Target, a cytoplasmic protein from Micrococcales (possibly one domain of it): MVSEDPLVTNPDRYSLLFENEFVRVLDYLDAPGDETSPHEHPNSVMITLTAFHRLLQSGDAEREVALPAGIATWLPAQRHAGRNVGETPTHTIFVELKGVAAGAPDAAAIGPQATIT

Starting nanobody, numbered sequentially along its chain: QVQLQESGGGLVQAGGSLRLSCAASERTPDNNIMGWFRQGPGKEREFAAAINWDVGSTYYADSVKGRFTISRDNDKNTVYLQMNSLKPDDTAVYYCAATPTPYRIRIGSEDSYGYWGQGTQVTVSS

Each effect reported here rests on a model's assessment of the interface, so structures and outcomes alike are computed, not measured.

## Positions 52, 57 and 106

What happens when the nanobody takes Asn52His and Ser57His in CDR2, plus Arg106Ala in CDR3?

Prediction: The modelled interface deteriorates sharply, leaving no reliable pose. In the parent, the best design so far, Asn52 and Ser57 hydrogen-bond to the target's Glu19. Arg106 forms a salt bridge with target Asp12, hydrogen-bonds to the Pro11 backbone and rests against Ser15. Alanine cannot supply those polar bonds, though any of the mutations could contribute.

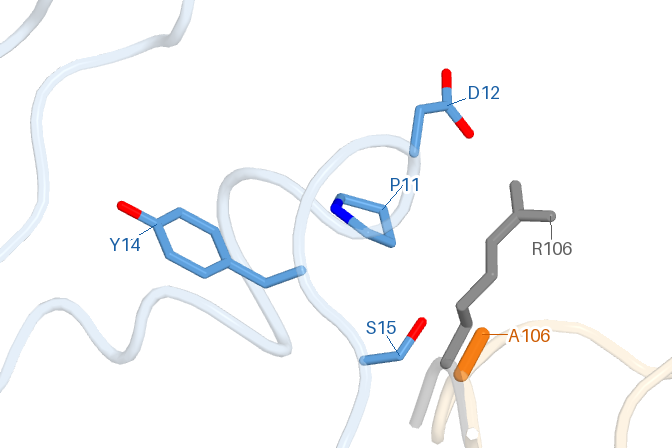
Arg106Ala near Pro11, Asp12 and Ser15, with the old side chain gray, the new one orange and target residues blue. Throughout, dashed lines are the polar contacts of just the one model drawn; some don't hold up in repeat predictions, and the text doesn't count them.

## Positions 57, 59 and 108

How does a variant with Ser57Gly, Tyr59Phe and Gly108Thr fare?

Prediction: It is predicted to bind worse, and its placement is uncertain. The parent's Tyr59, in CDR2, lies against target Asp5, Leu7 and Val8 and hydrogen-bonds to Glu19 and Arg24, while Gly108 in CDR3 only grazes Leu7 and Pro11. Removing the hydroxyls at 57 and 59 may leave Glu19 short of partners.

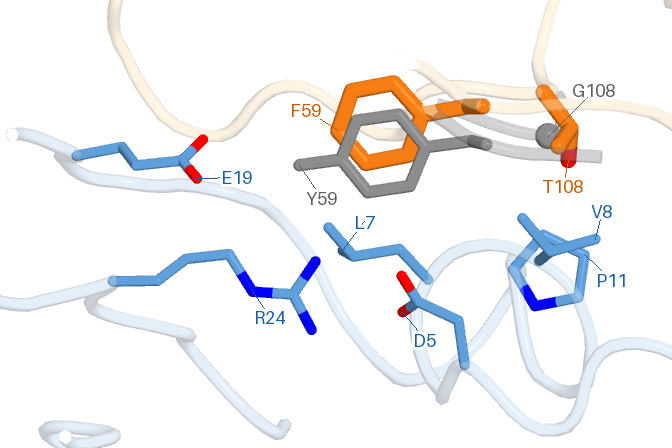
Tyr59Phe and Gly108Thr near the target's Leu7, Pro11, Glu19 and Arg24.

## Positions 31, 52 and 59

What about Asn31Arg in CDR1, together with Asn52Arg and Tyr59His?

Prediction: Affinity is expected to fall steeply, and no dependable pose emerges. Asn31 skims target Glu19 and Asn52 bonds to it. Arginines could complement that acid but may be too long here, and histidine lacks the reach of Tyr59.

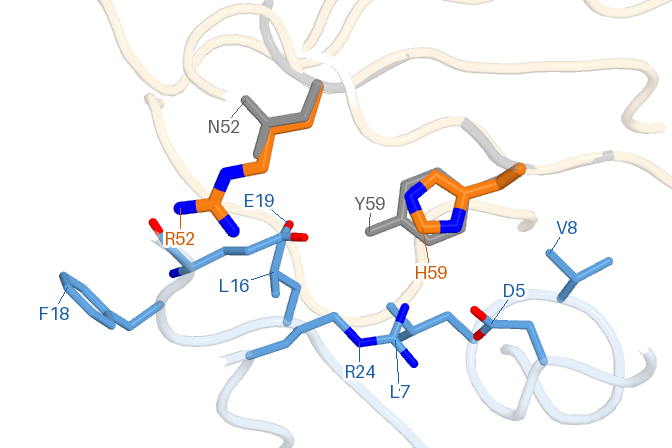
Tyr59His and Asn52Arg, laid onto the parent's pose, near target Glu19 and Arg24.

## Positions 59, 105 and 106

Does the interface accept Tyr59Arg, Ile105Leu and Arg106Tyr?

Prediction: The combination is predicted to be very harmful, and the model cannot place it reliably. Ile105 in CDR3 pairs backbone to backbone with target Leu16, which leucine could also do. Likelier culprits are the new positive charge near target Arg24 and the missing one beside Asp12.

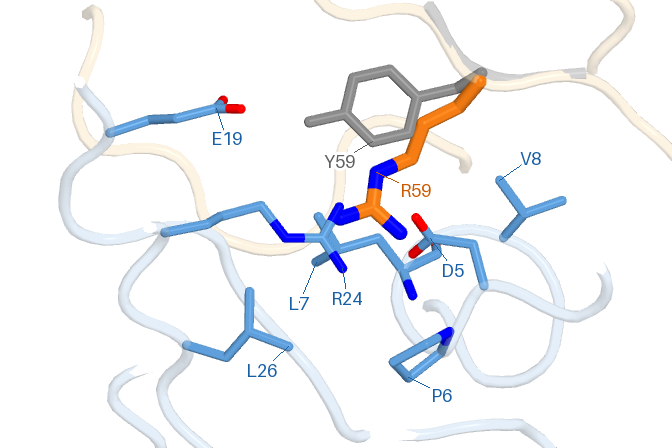
Tyr59Arg, laid onto the parent's pose, near target Asp5, Leu7 and Arg24.

## Positions 33, 57 and 103

What follows from Ile33Val in CDR1, Ser57Tyr and Tyr103Val in CDR3?

Prediction: This variant is predicted to bind far worse, with no trustworthy pose. Ile33 and Tyr103 only brush target Leu16, whereas Ser57 bonds to Glu19. A large ring replacing that serine may crowd the site, although its effect is not isolated.

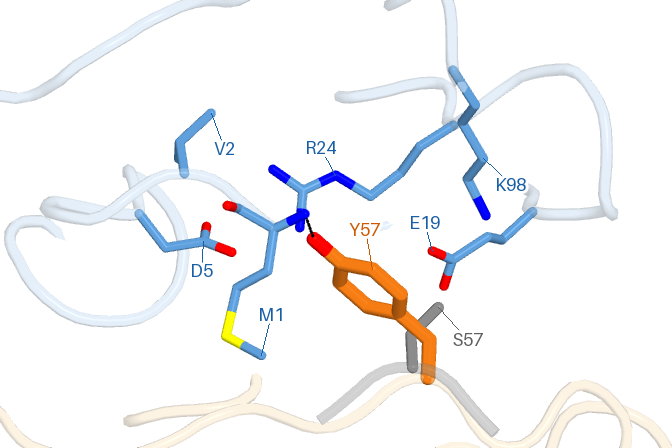
Ser57Tyr near the target's Asp5, Glu19 and Arg24.

## Positions 31 and 106

How do Asn31Tyr and Arg106Asn affect the complex?

Prediction: They are expected to reduce affinity greatly, and the binding mode is unresolved. Asn31 makes little contact, so suspicion falls on position 106. Asparagine is polar, but it is short and neutral and cannot form a salt bridge with target Asp12.

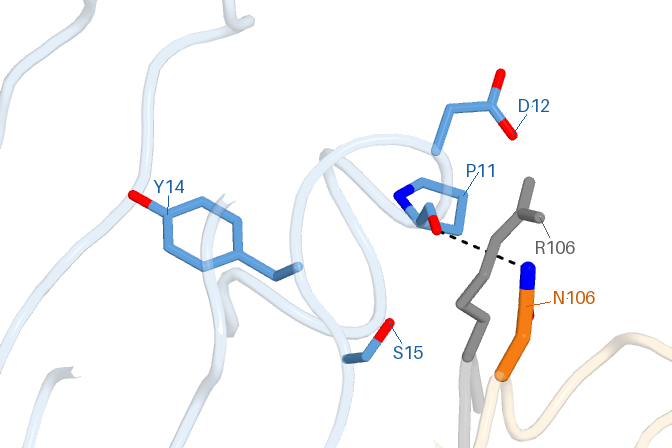
Arg106Asn near the target's Pro11, Asp12 and Ser15.

## Positions 34 and 107

What do Met34Ala in CDR1 and Ile107Val in CDR3 do?

Prediction: The modelled interface improves, and this variant becomes the parent. Position 34 has no stable target contact either way, and Val107 sits against target Leu7 as isoleucine did. The nanobody's Ile33 now packs against Leu16, while Arg106 loses its salt bridge to Asp12. Smaller side chains may let the loops settle differently, but the contacts do not clearly explain the gain.

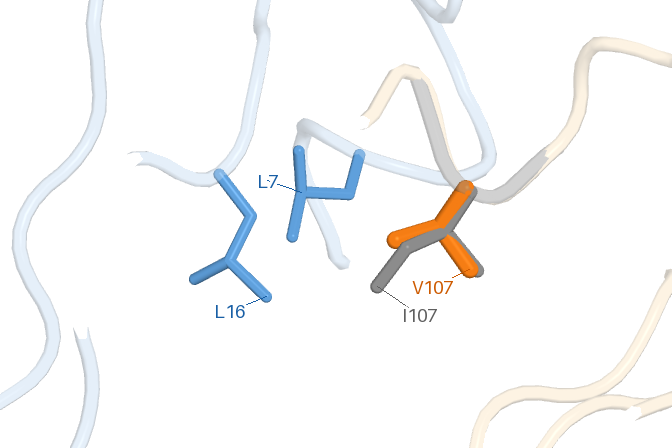
Ile107Val beside the target's Leu7 and Leu16.

## Positions 55 and 107

What is the effect of Val55Ser in CDR2 with Val107Phe?

Prediction: Much weaker binding is predicted, without a credible pose. In the parent, Val55 contacts target Glu19 and Asn20, and Val107 meets Leu7. Serine offers less packing surface, and phenylalanine may be too bulky for the space beside Leu7.

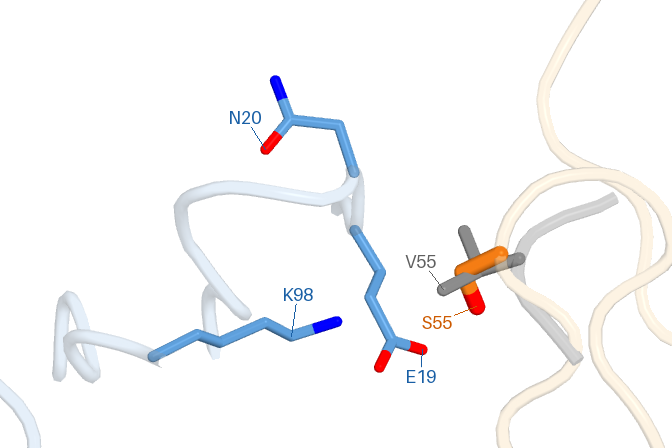
Val55Ser near the target's Glu19, Asn20 and Lys98.

## Position 108

What does Gly108Val do alone?

Prediction: It is expected to enhance affinity and is carried forward. Where glycine hardly reached the target, valine packs against Val8 and Pro11, plausibly covering a nonpolar patch. The nanobody's framework contacts shift too: Asp62 meets target Val2 and the Ser3 backbone, and Lys65 trades its Ser3 bond for contact with Met1. The nanobody's Phe47 and Val107 lose their packing on Val8 and Leu7, respectively.

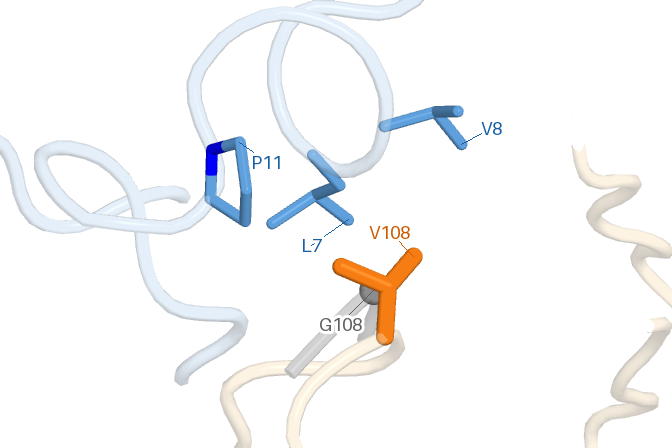
Gly108Val beside the target's Leu7, Val8 and Pro11.

## Positions 52, 55 and 100

How does the parent respond to Asn52His, Val55Gly and, in CDR3, Pro100Gly?

Prediction: The variant is predicted to bind better and becomes the new parent. His52 packs against target Glu19 instead of hydrogen-bonding to it. Gly55 exchanges valine's packing for a backbone hydrogen bond to target Lys98, while position 100 still makes no lasting contact.

Elsewhere, the nanobody's Ser57 gains a backbone bond to Glu19, Ile105 packs against Leu16 and Lys65 meets Ser3, though Asn31 loses a bond to the Glu19 backbone. Glycine may let CDR2 nestle closer, but no mutation can be credited alone. Asn52His also appeared in the first variant, so it is evidently tolerable in suitable company.

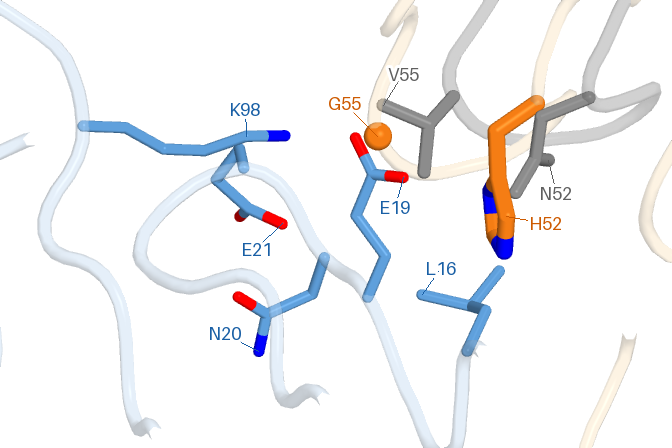
Val55Gly and Asn52His near the target's Glu19, Asn20 and Lys98.

## Position 59

Can Tyr59Leu stand in for the aromatic residue?

Prediction: The modelled interface deteriorates badly. Leucine still touches target Asp5, Leu7 and Val8 but cannot hydrogen-bond to Arg24. The backbone bonds from Gly55 to Lys98 and Ser57 to Glu19 also vanish, and Arg106 loses its Pro11 bond while pressing against Asp12. Tyrosine's ring and hydroxyl seem to position the wider interface.

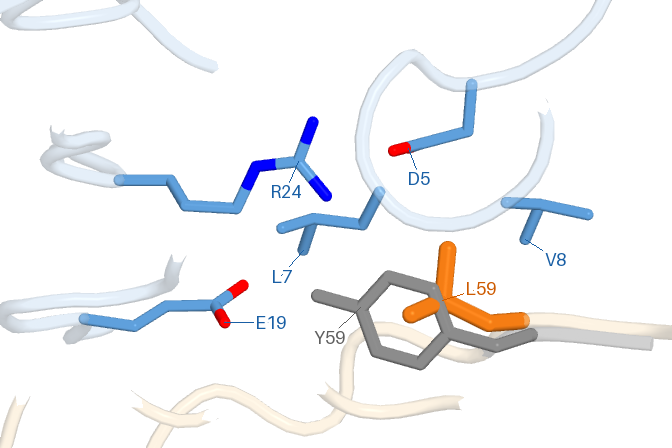
Tyr59Leu near the target's Asp5, Leu7, Val8 and Arg24.

## Position 104

Does Arg104Lys in CDR3 make a difference?

Prediction: It is predicted to be harmless but no help, so arginine stays. Lysine keeps the backbone pairing with target Leu16 and the packing against Leu17, but loses the parent's salt bridge to Asp27. The nanobody's Asn31 gains a bond to the Leu17 backbone. That particular salt bridge appears dispensable.

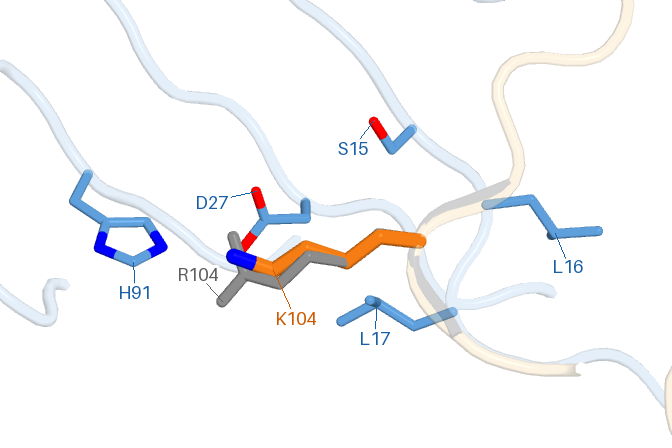
Arg104Lys near the target's Leu16, Leu17 and Asp27.

## Positions 56, 103 and 106

What comes of Gly56Ser in CDR2, Tyr103Glu and Arg106Tyr?

Prediction: A large loss of affinity is expected, and the pose becomes unreliable. Gly56 and Tyr103 lie at the fringes of target Glu19 and Leu16. Arg106, which in this parent again pairs with Asp12 as well as the Pro11 backbone, has more to lose. Adding glutamate near an acidic surface may compound the problem.

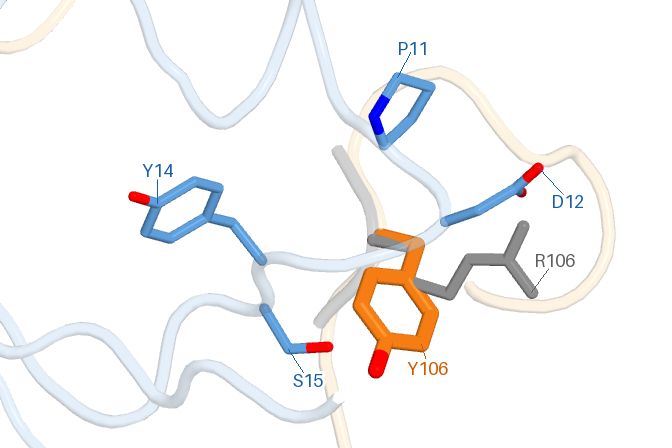
Arg106Tyr, laid onto the parent's pose, near target Pro11 and Asp12.

## Position 106

What happens with Arg106Leu alone?

Prediction: It is predicted to bind far worse, with no well-defined pose. Leucine offers neither a charge for target Asp12 nor a side-chain donor for the Pro11 backbone. This isolates the importance of Arg106 and suggests that its loss also hurt the alanine, asparagine and tyrosine variants.

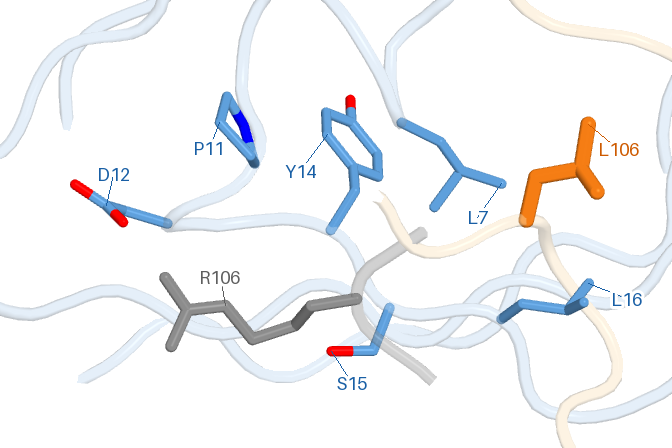
Arg106Leu, laid onto the parent's pose, near target Pro11, Asp12 and Ser15.

## Positions 102 and 107

How do Pro102Met and Val107Asp, both in CDR3, turn out?

Prediction: The pair is predicted to be severely harmful, leaving the nanobody's placement in doubt. Pro102 scarcely contacts target Leu17 but may stiffen the loop. Val107 rests on Leu7 in this parent, and aspartate would put a charge against that hydrophobic side chain.

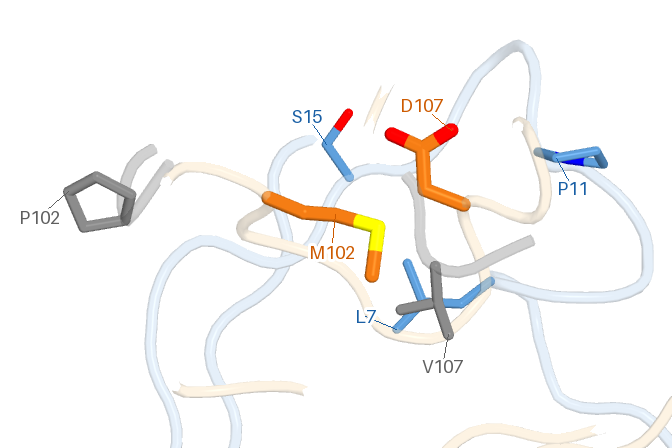
Pro102Met and Val107Asp, laid onto the parent's pose, near target Leu7, Pro11 and Ser15.

## Positions 54 and 104

What about Asp54His in CDR2 with Arg104Met?

Prediction: The modelled interface deteriorates markedly. Asp54 lightly touches target Glu19 and Glu21, while histidine makes no consistent contact. Met104 keeps the Leu16 backbone pairing and packs against Ser15, Leu17 and Asp27, but forms no salt bridge. Since lysine also lost that bridge without harm, the cause may be the missing positive charge or the mutation at 54.

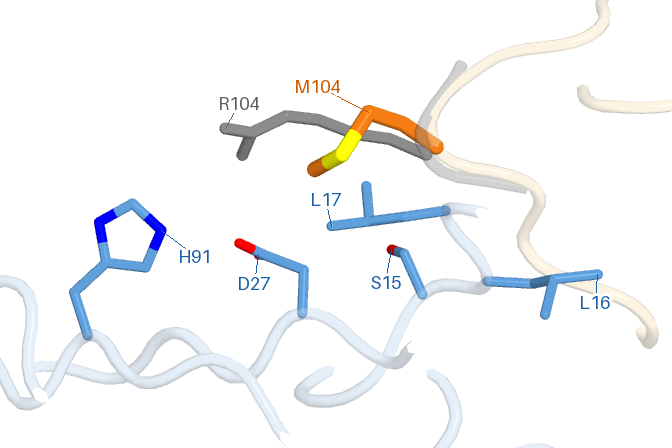
Arg104Met near the target's Ser15, Leu17 and Asp27.

## Position 105, aliphatic

Does trimming a side chain with Ile105Val matter?

Prediction: Affinity is expected to stay about the same, and the parent is retained. Valine preserves the backbone bond to target Leu16 but no longer packs against it, and the nanobody's Val107 slips off Leu7. Those side-chain contacts appear to contribute little here.

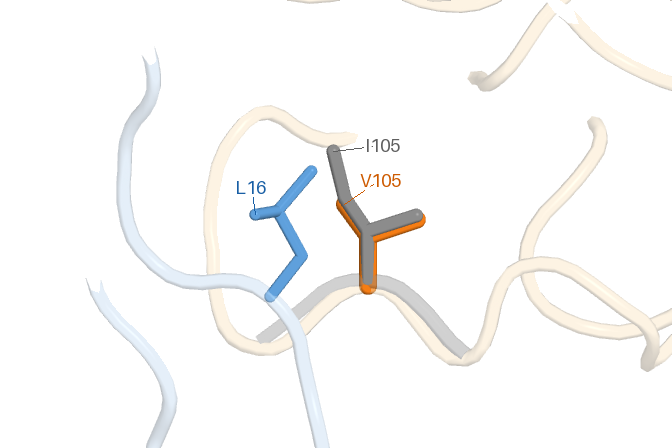
Ile105Val beside the target's Leu16.

## Position 105, aromatic

And enlarging it with Ile105Phe?

Prediction: This variant is predicted to bind much worse. Phenylalanine also keeps the backbone bond and loses the packing against target Leu16. The nanobody's Arg104 gains contact with Ser15, and Lys65 leaves Ser3. Because valine gave up the same Leu16 packing harmlessly, the contacts explain little, and the ring's bulk or shape is the likelier problem.

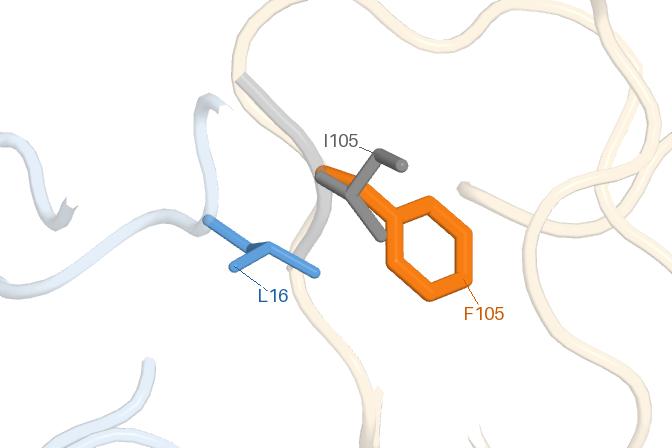
Ile105Phe beside the target's Leu16.

## What this target wants

The best design carries Met34Ala, Asn52His, Val55Gly, Pro100Gly, Ile107Val and Gly108Val. It has a confidently modelled interface and is predicted to bind far better than the starting nanobody.

Final sequence: QVQLQESGGGLVQAGGSLRLSCAASERTPDNNIAGWFRQGPGKEREFAAAIHWDGGSTYYADSVKGRFTISRDNDKNTVYLQMNSLKPDDTAVYYCAATGTPYRIRVVSEDSYGYWGQGTQVTVSS

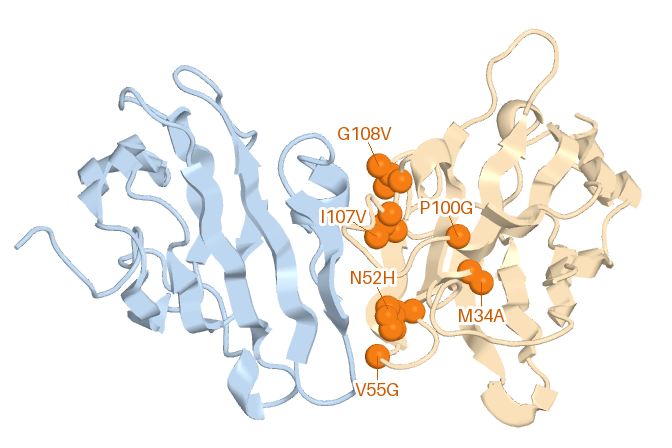
The final complex, with the target pale blue, the nanobody pale orange and side chains that differ from the start as orange spheres.

In CDR3, the predictions favor backbone pairing of positions 104 and 105 with the target's Leu16 strand, using arginine or lysine at 104 and isoleucine or valine at 105. Arginine at 106 serves target Asp12 and the Pro11 backbone. Compact hydrophobic residues at 107 and 108 suit the patch formed by target Leu7, Val8 and Pro11.

In CDR2, they favor tyrosine at 59, which both covers target Leu7 and Val8 and bonds to Arg24. His52, Gly55 and Ser57 work as a group around target Glu19 and Lys98.

The clearest things to avoid, each predicted to be harmful alone, are leucine at 59 or 106 and phenylalanine at 105. Other neutral residues at 106, bulky ones at 57, and aromatic or acidic ones at 107 also look unfavorable, though they were tested only alongside other mutations.